The binder covered a patch on a thioredoxin family protein from Gammaproteobacteria, where one face of a helix, the end of a strand and the adjoining loops lay side by side. This surface mixed charged side chains with two methionines and a tryptophan. None of the binders described here was made or assayed, and every structure and outcome was computed.

Target sequence: MSACNTGIDPALPVLEVRLVGRGEDAMRMEKRLSCAGRALGVNIKIDWKMERQDAPRVYVDDKLVIDRLLETTEIERMLKPWLGAARMSKSG

Starting binder, a 91-residue minibinder: SSLAEEALALIKQYPTPGGQLEAAFAFLKRVPEEERKEAFKGLAEAFKAIGNKELADVFKEKNKKKLRDLLKKHPSLEKAAERFLDIVLPD

The two are predicted to dock like this:
């Protein structure tokens, strides 16, 4: 999917990620993370810190998972092993 | 890019003032703490660039009371934005 405009589905678990980065590549990564979450069946909750970096970095449970801007499908592949960190939220 | 350009790029993604306001508060939380005064200025310039003088003036003034009063006009945002307001203007 090249464009992804969907909201949060409260029936899906939440995978919390931290995005560290700034500028155009970080903005693209933020959007691609949301799209990848939809493909993986989770809601991605992004804690974004706009700090200068040479490339956008994504952490799950404080571990570095992605260290550069990736296409959405590659982000899906990189996040898939981390789906066990997703937590169910209560309805509403 | 300047903070004004970064702010504009983010708020332009949303077609409604409510979405733009949510993006503005998220932007203030995301920037490093030492940049927050300039981030308010950047948001004021960004809202001016998209033609929303009311919001531009609110962010230019950095007035917590006016920002809180603005949030009352957007009750769907009030809970999330109150958390951000306490973080970006702690007192």

In the starting model, the binder's first helix placed E6 against target R22, A9 against target M27, and L10 against target M27 and W48. Binder F27, R30, V31 and P32 gathered around target M50, with R30 also reaching W48, while binder E35 paired with target R22. This design served as the first lead, and each candidate was built from the current lead and compared with it.

## Candidate 1: E35D

Binder E35, in the third helix, formed a salt bridge with target R22. The mutation kept its charge but shortened it by one carbon. The variant's interface was predicted to bind better, and it became the current lead.

D35 only grazed R22, but new contacts appeared along the binder's first helix: L3 against target R22, E6 against target G23, and a hydrogen bond from Q13 to target K31. The shorter acid may have let that helix settle more closely.

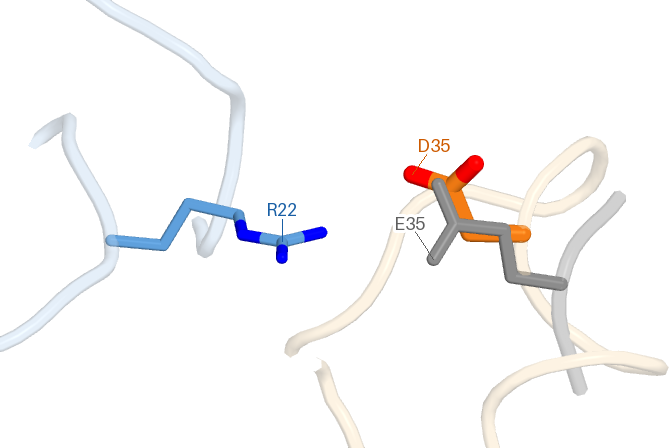
E35D is shown with target R22, with the old side chain in gray, the new one in orange and target residues in blue, as in all close-ups. Dashes in these pictures mark polar contacts in a single prediction; a bond that most other predictions lack is treated as absent in the text.

## Candidate 2: L10A

Binder L10, in the first helix, rested against target W48. Trimming it to alanine seemed to hurt predicted binding severely, and the lead stood.

No reliable bound arrangement emerged. A methyl group probably could not reach the tryptophan ring, leaving a gap where leucine had supplied a hydrophobic contact.

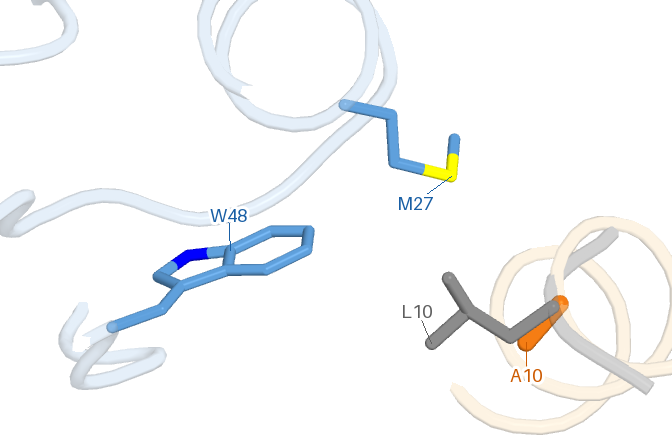
L10A is shown with target M27 and W48.

## Candidate 3: R30L

Binder R30, in the second helix, lay against target W48 and M50 and shared a backbone-to-backbone hydrogen bond with M50. Compared with the current lead, the leucine variant was computed to be far worse and was dropped.

The binder could not be placed with confidence. Leucine has the same backbone bonding groups, so the loss more likely came from the side chain. Arginine's long stem and flat, charged tip can lie along an aromatic ring in a way leucine cannot.

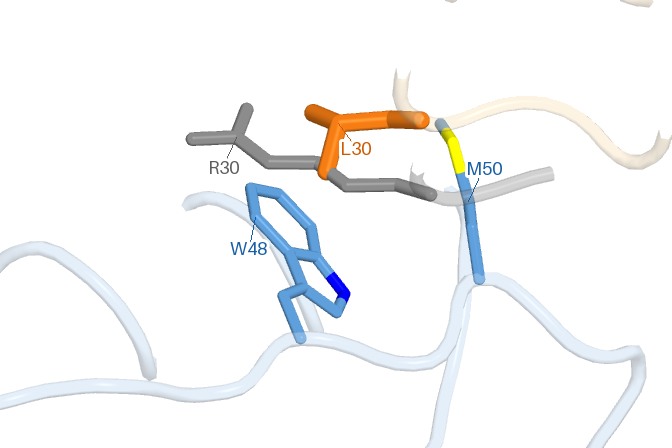
R30L is shown with target W48 and M50.

## Candidate 4: Q13V

Binder Q13, in the first helix, made a hydrogen bond to target K31. Once valine was introduced, the design became a weaker binder in the prediction, so the lead was retained.

V13 made no lasting contact with the target. Valine is short, cannot accept a side-chain hydrogen bond and is less suited to helices, any of which could have contributed.

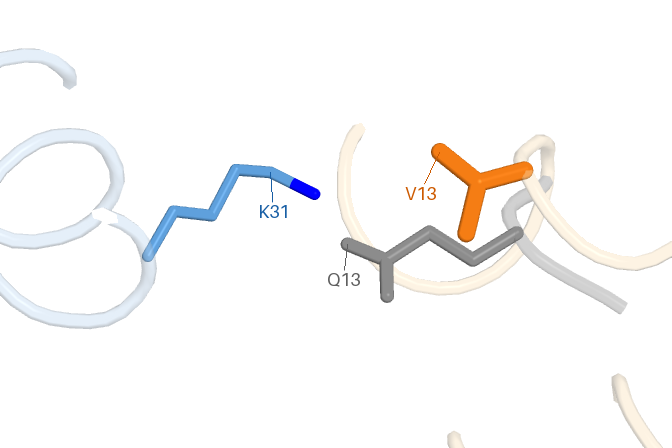
Q13V is shown with target K31.

## Candidate 5: E6F

Binder E6, in the first helix, touched target R22, G23 and M50, forming a salt bridge with R22 and a hydrogen bond to the G23 backbone. Against the current lead, phenylalanine was predicted to leave a much poorer binder, and it was rejected.

The model found no convincing complex. An aromatic ring offers packing surface, but it presumably could not replace a carboxylate that engaged both the arginine and the loop backbone.

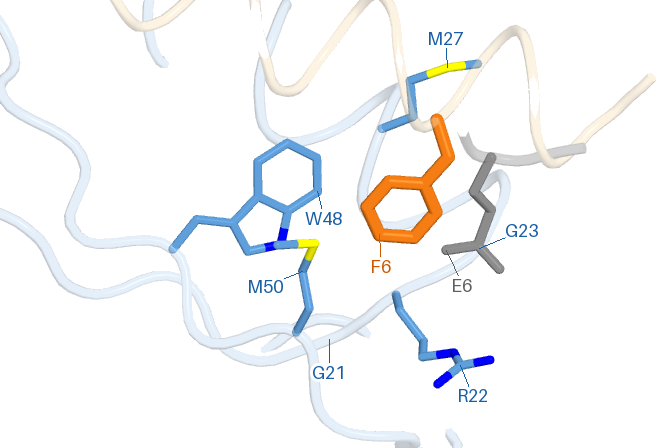
E6F is shown with target G21, R22, G23, M27, W48 and M50.

## Candidate 6: Q13L

Here binder Q13, the hydrogen-bond partner of target K31, became leucine. The resulting interface was predicted to bind far worse, and the lead stayed.

Its placement on the target was uncertain. Leucine suits helices well, so poor helix formation could not account for both mutations at this position. A nonpolar group beside the lysine's charge was a likelier shared problem, though why leucine fared worse than valine was unclear.

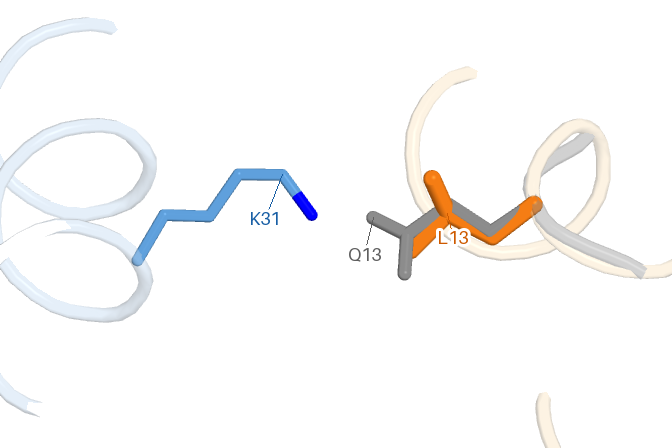
Q13L, laid onto the earlier design's pose, is shown with target K31.

## Candidate 7: E6P

Proline replaced binder E6, which had gripped target R22 and G23 and touched M50. The mutation appeared highly damaging to predicted binding and was not kept.

No dependable binding mode remained. Proline removed the carboxylate and, lacking a backbone amide hydrogen, may also have distorted the first helix.

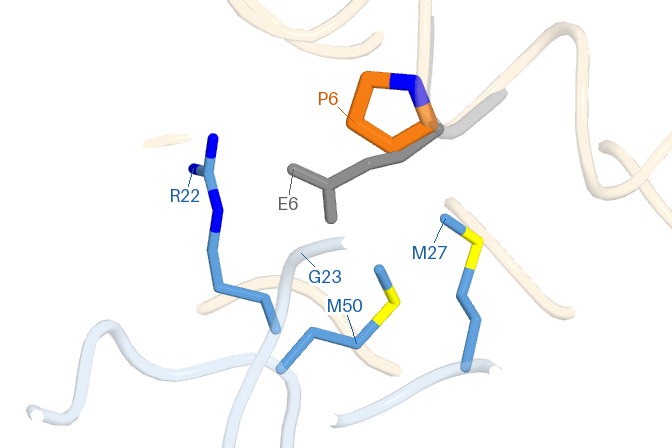
E6P, laid onto the earlier design's pose, is shown with target R22, G23, M27 and M50.

## Candidate 8: E6S

Serine offered a small polar alternative to binder E6 and its bonds with target R22 and G23. The computed comparison put this candidate far below the current lead, which remained in place.

Again, the complex could not be modelled reliably. Since a bulky, a rigid and a small polar residue had all fared badly, the simplest inference was that the site needed glutamate's charge, its reach, or both.

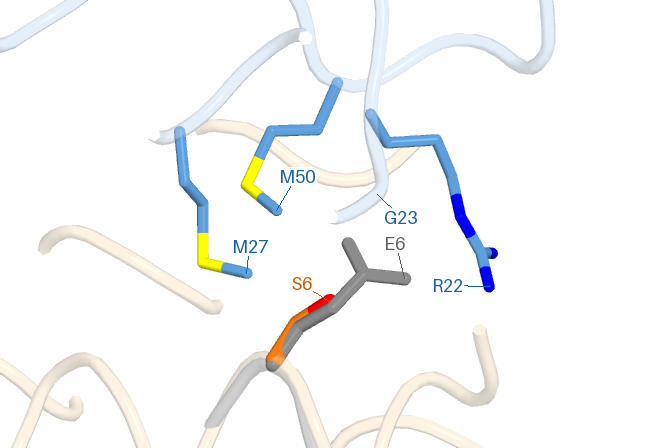
E6S, laid onto the earlier design's pose, is shown with target R22, G23, M27 and M50.

## Candidate 9: L3V and E6K

Binder L3, in the first helix, leaned on target R22, the salt-bridge partner of binder E6. With L3 shortened to valine and E6 switched to lysine, the design was expected to be a much weaker binder and was set aside.

There was no trustworthy complex to inspect. Lysine would bring a positive charge toward the arginine, and valine might cover it less well, but their effects could not be separated.

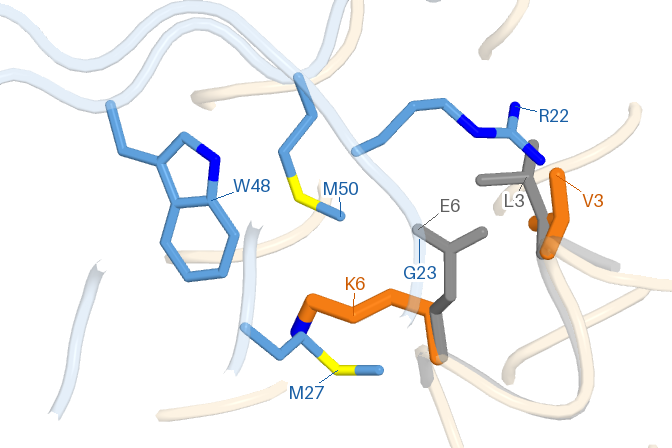
L3V and E6K, laid onto the earlier design's pose, are shown with target R22, G23, M27, W48 and M50.

## Candidate 10: L10I

Binder L10, which met target W48, was exchanged for its isomer isoleucine. This was predicted to leave a poorer binder than the current lead, so leucine stayed.

I10 merely brushed target M27 and no longer lay against W48. With size and hydrophobicity essentially unchanged, the result pointed to shape: isoleucine branches closer to the backbone.

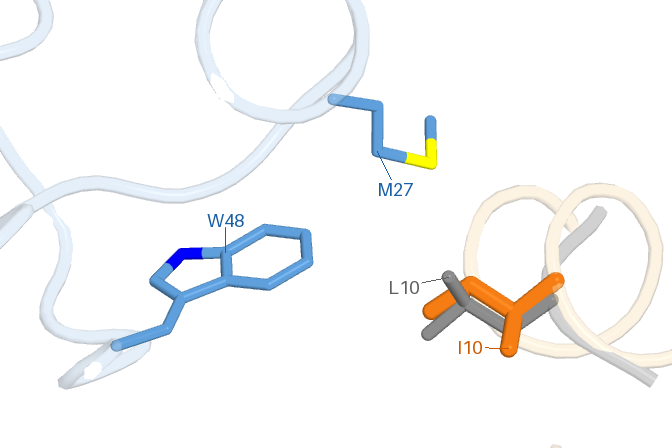
L10I is shown with target M27 and W48.

## Candidate 11: S1E

Binder S1, at the amino terminus, used its backbone to hydrogen-bond with target R22. For the glutamate variant, the modelled interface bound far worse, and the lead was unchanged.

The binder had no well-defined position on the target. A backbone bond can in principle survive a mutation, but a larger side chain may have displaced the terminus. Repulsion from nearby target E24 could have added to the cost.

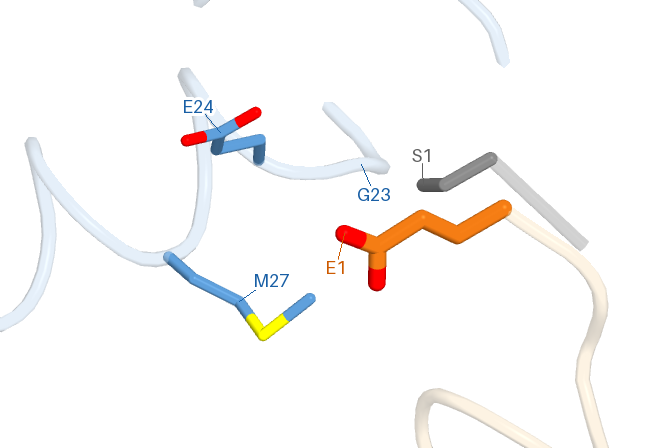
S1E is shown with target G23, E24 and M27.

## Candidate 12: F27I

Binder F27, in the second helix, pressed against target M50. Swapping its ring for isoleucine seemed to help predicted binding, and this candidate became the current lead, carrying E35D with it.

I27 had no persistent target contact. Elsewhere, binder E38 gained a salt bridge with target R52, while binder Q13 lost its hydrogen bond to target K31. The smaller side chain may have allowed the binder to shift. Evidently the Q13 bond was dispensable in this setting, so its loss alone might not explain the earlier results at position 13.

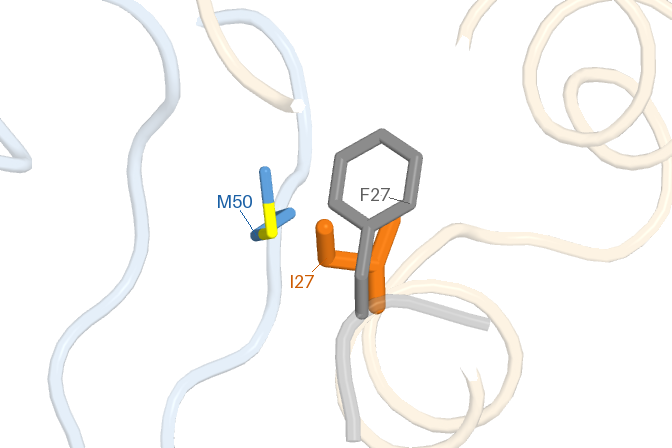
F27I is shown with target M50.

## Candidate 13: L3F

Binder L3, lying against target R22, was enlarged to phenylalanine. Relative to the current lead, the prediction came out worse, and the mutation was discarded.

F3 touched both R22 and M50 of the target, and binder I27 now reached M50 too. However, the backbone hydrogen bond from binder S1 to R22 disappeared. The ring may have nudged the terminus aside, at a cost that the added packing did not repay.

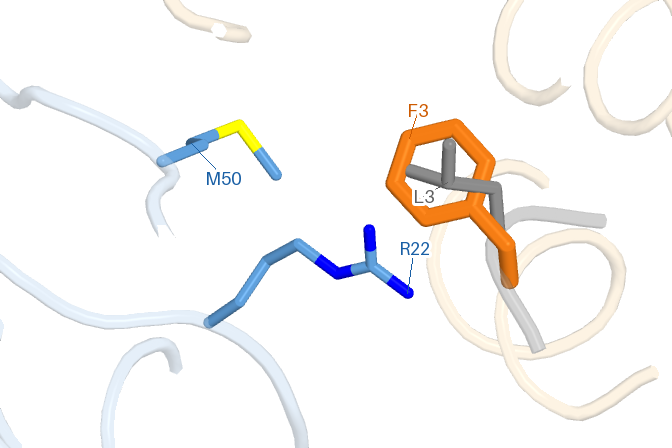
L3F is shown with target R22 and M50.

## Candidate 14: E22Q

Binder E22, in the second helix, had no regular contact with the target. Once glutamine was introduced, the binder was predicted to be about as tight as before, and the lead was kept.

Q22 also stayed clear of the target, which probably explained why removing the charge mattered so little.

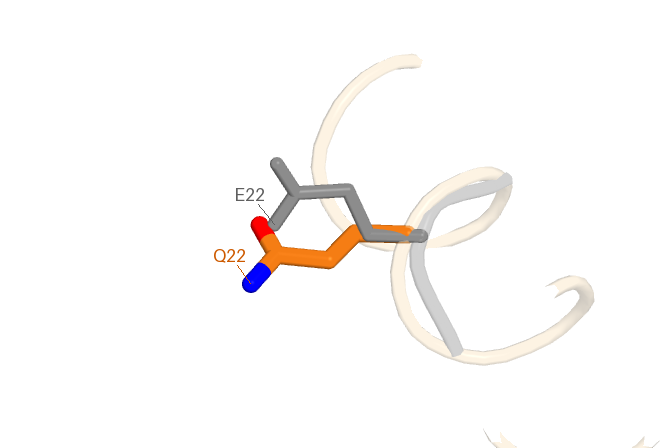
E22Q is shown with no target residue close enough to be drawn.

## Candidate 15: L10W

In the current lead, binder L10 nestled against target M27 and W48. Tryptophan at this position was predicted to leave a far poorer binder and was not adopted.

No credible docked arrangement was found, perhaps because the double ring was too large for the space. Together with alanine and isoleucine, it suggested a site closely fitted to leucine.

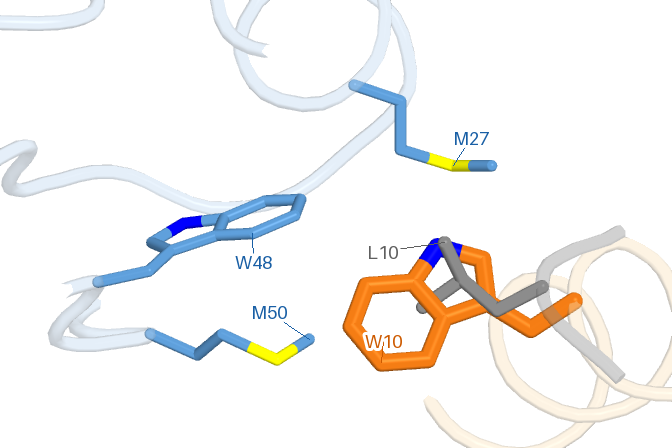
L10W is shown with target M27, W48 and M50.

## Candidate 16: S1T

Binder S1, whose backbone bonded to target R22, gained a methyl group by becoming threonine. This variant was computed to bind worse, and serine was retained.

T1 only skimmed target R22, G23 and E24, without the hydrogen bond. As threonine is uncharged, bulk at the terminus was the more plausible explanation common to both mutations here.

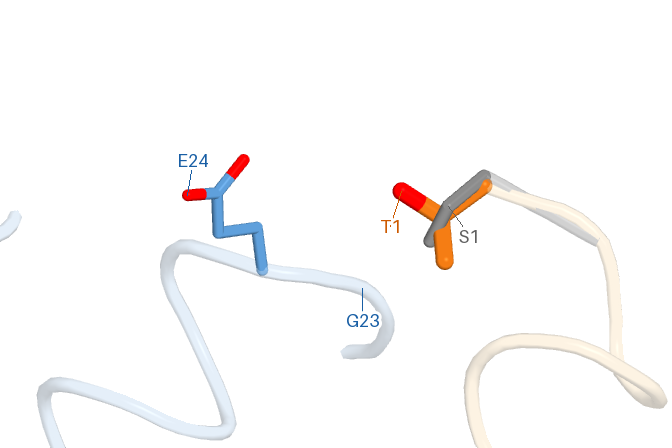
S1T is shown with target G23 and E24.

## Candidate 17: L3Y and E6N

Binder L3 rested on target R22, while binder E6 bonded to R22 and G23 and touched M27. Changing them to tyrosine and asparagine, respectively, seemed to harm predicted binding greatly, and the lead held.

The model gave no assured placement. Both a larger residue at position 3 and a loss of glutamate at position 6 had been unfavorable before, so neither mutation could be assigned the blame alone.

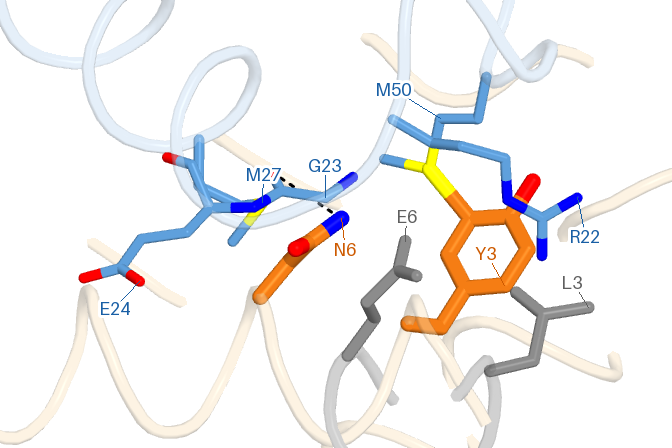
L3Y and E6N are shown with target R22, G23, E24, M27 and M50.

## Candidate 18: P32I and L85H

Binder P32, in the loop after the second helix, touched target E51, whereas L85, in a loop near the carboxyl terminus, had no sustained target contact. With isoleucine and histidine in their places, the candidate was predicted to be better and became the current lead, retaining E35D and F27I.

I32 still lay against E51, and H85 remained off the interface. The contacts did not explain the gain, and neither mutation was tried alone.

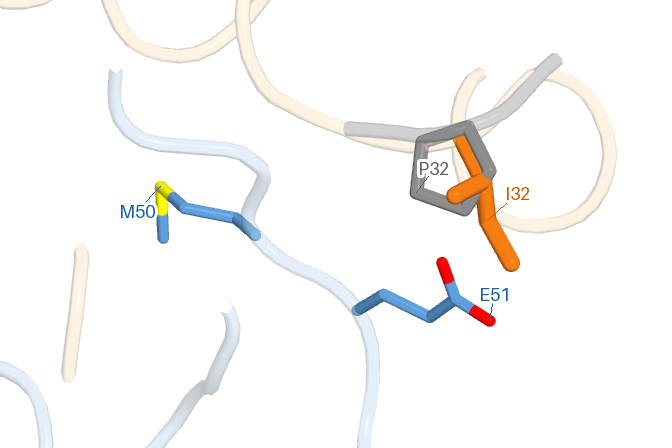
P32I is shown with target M50 and E51.

## Candidate 19: V31K

Binder V31, in the loop following R30, made only glancing contact with target M50. Once lysine was introduced, the design was expected to be a much weaker binder, and the lead stood.

No bound arrangement could be trusted. So light a contact hardly explained the loss, but valine may have supported the loop that positioned R30, a role poorly suited to a long, charged side chain.

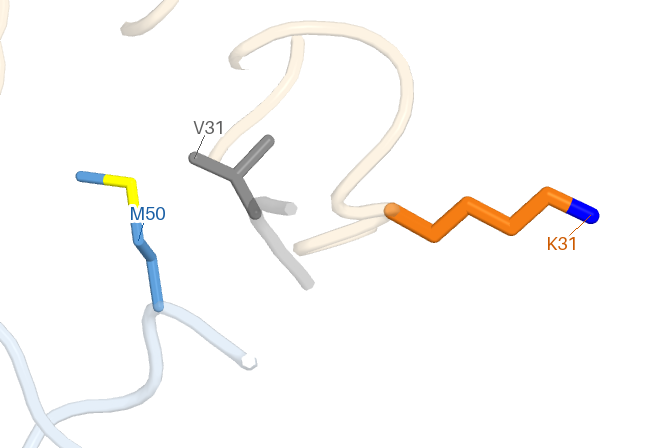
V31K, laid onto the earlier design's pose, is shown with target M50.

## The resulting design

The best design overall was candidate 18, carrying F27I, P32I, E35D and L85H. It was predicted to bind far better than the start, with a confidently modelled interface in which binder D35 formed a salt bridge with target R22.

Final sequence: SSLAEEALALIKQYPTPGGQLEAAFAILKRVIEEDRKEAFKGLAEAFKAIGNKELADVFKEKNKKKLRDLLKKHPSLEKAAERFHDIVLPD

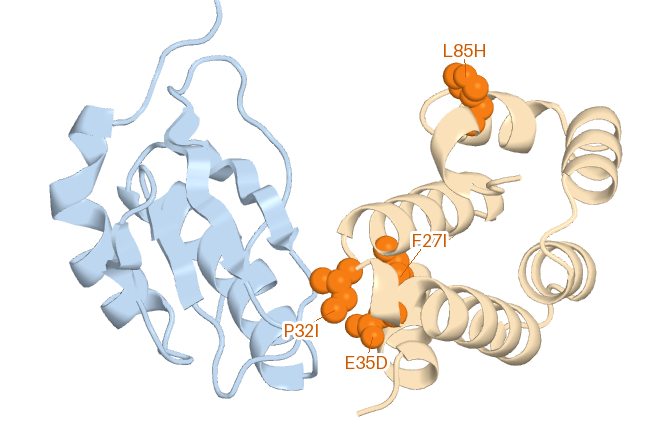
The whole final complex is shown with the target in pale blue, the binder in pale orange and the side chains that differ from the start as orange spheres.

The predictions favored a binder that surrounded target R22: a small serine at position 1 bonding through its backbone, leucine at 3 for packing, glutamate at 6 engaging both R22 and the G23 backbone, and aspartate at 35. On the hydrophobic patch, they favored leucine at binder position 10 against target M27 and W48, with A9 also touching M27. They also favored arginine at 30, lying on target W48 and M50 and bonding to the M50 backbone.

At the margins, the preferred binder residues were glutamine at 13, isoleucine at 27 and valine at 31, while I32 met target E51 without its own benefit being established. The predictions argued against replacing binder E6 or R30, resizing or reshaping L10, adding bulk at positions 1 or 3, making position 13 nonpolar, or putting lysine at 31.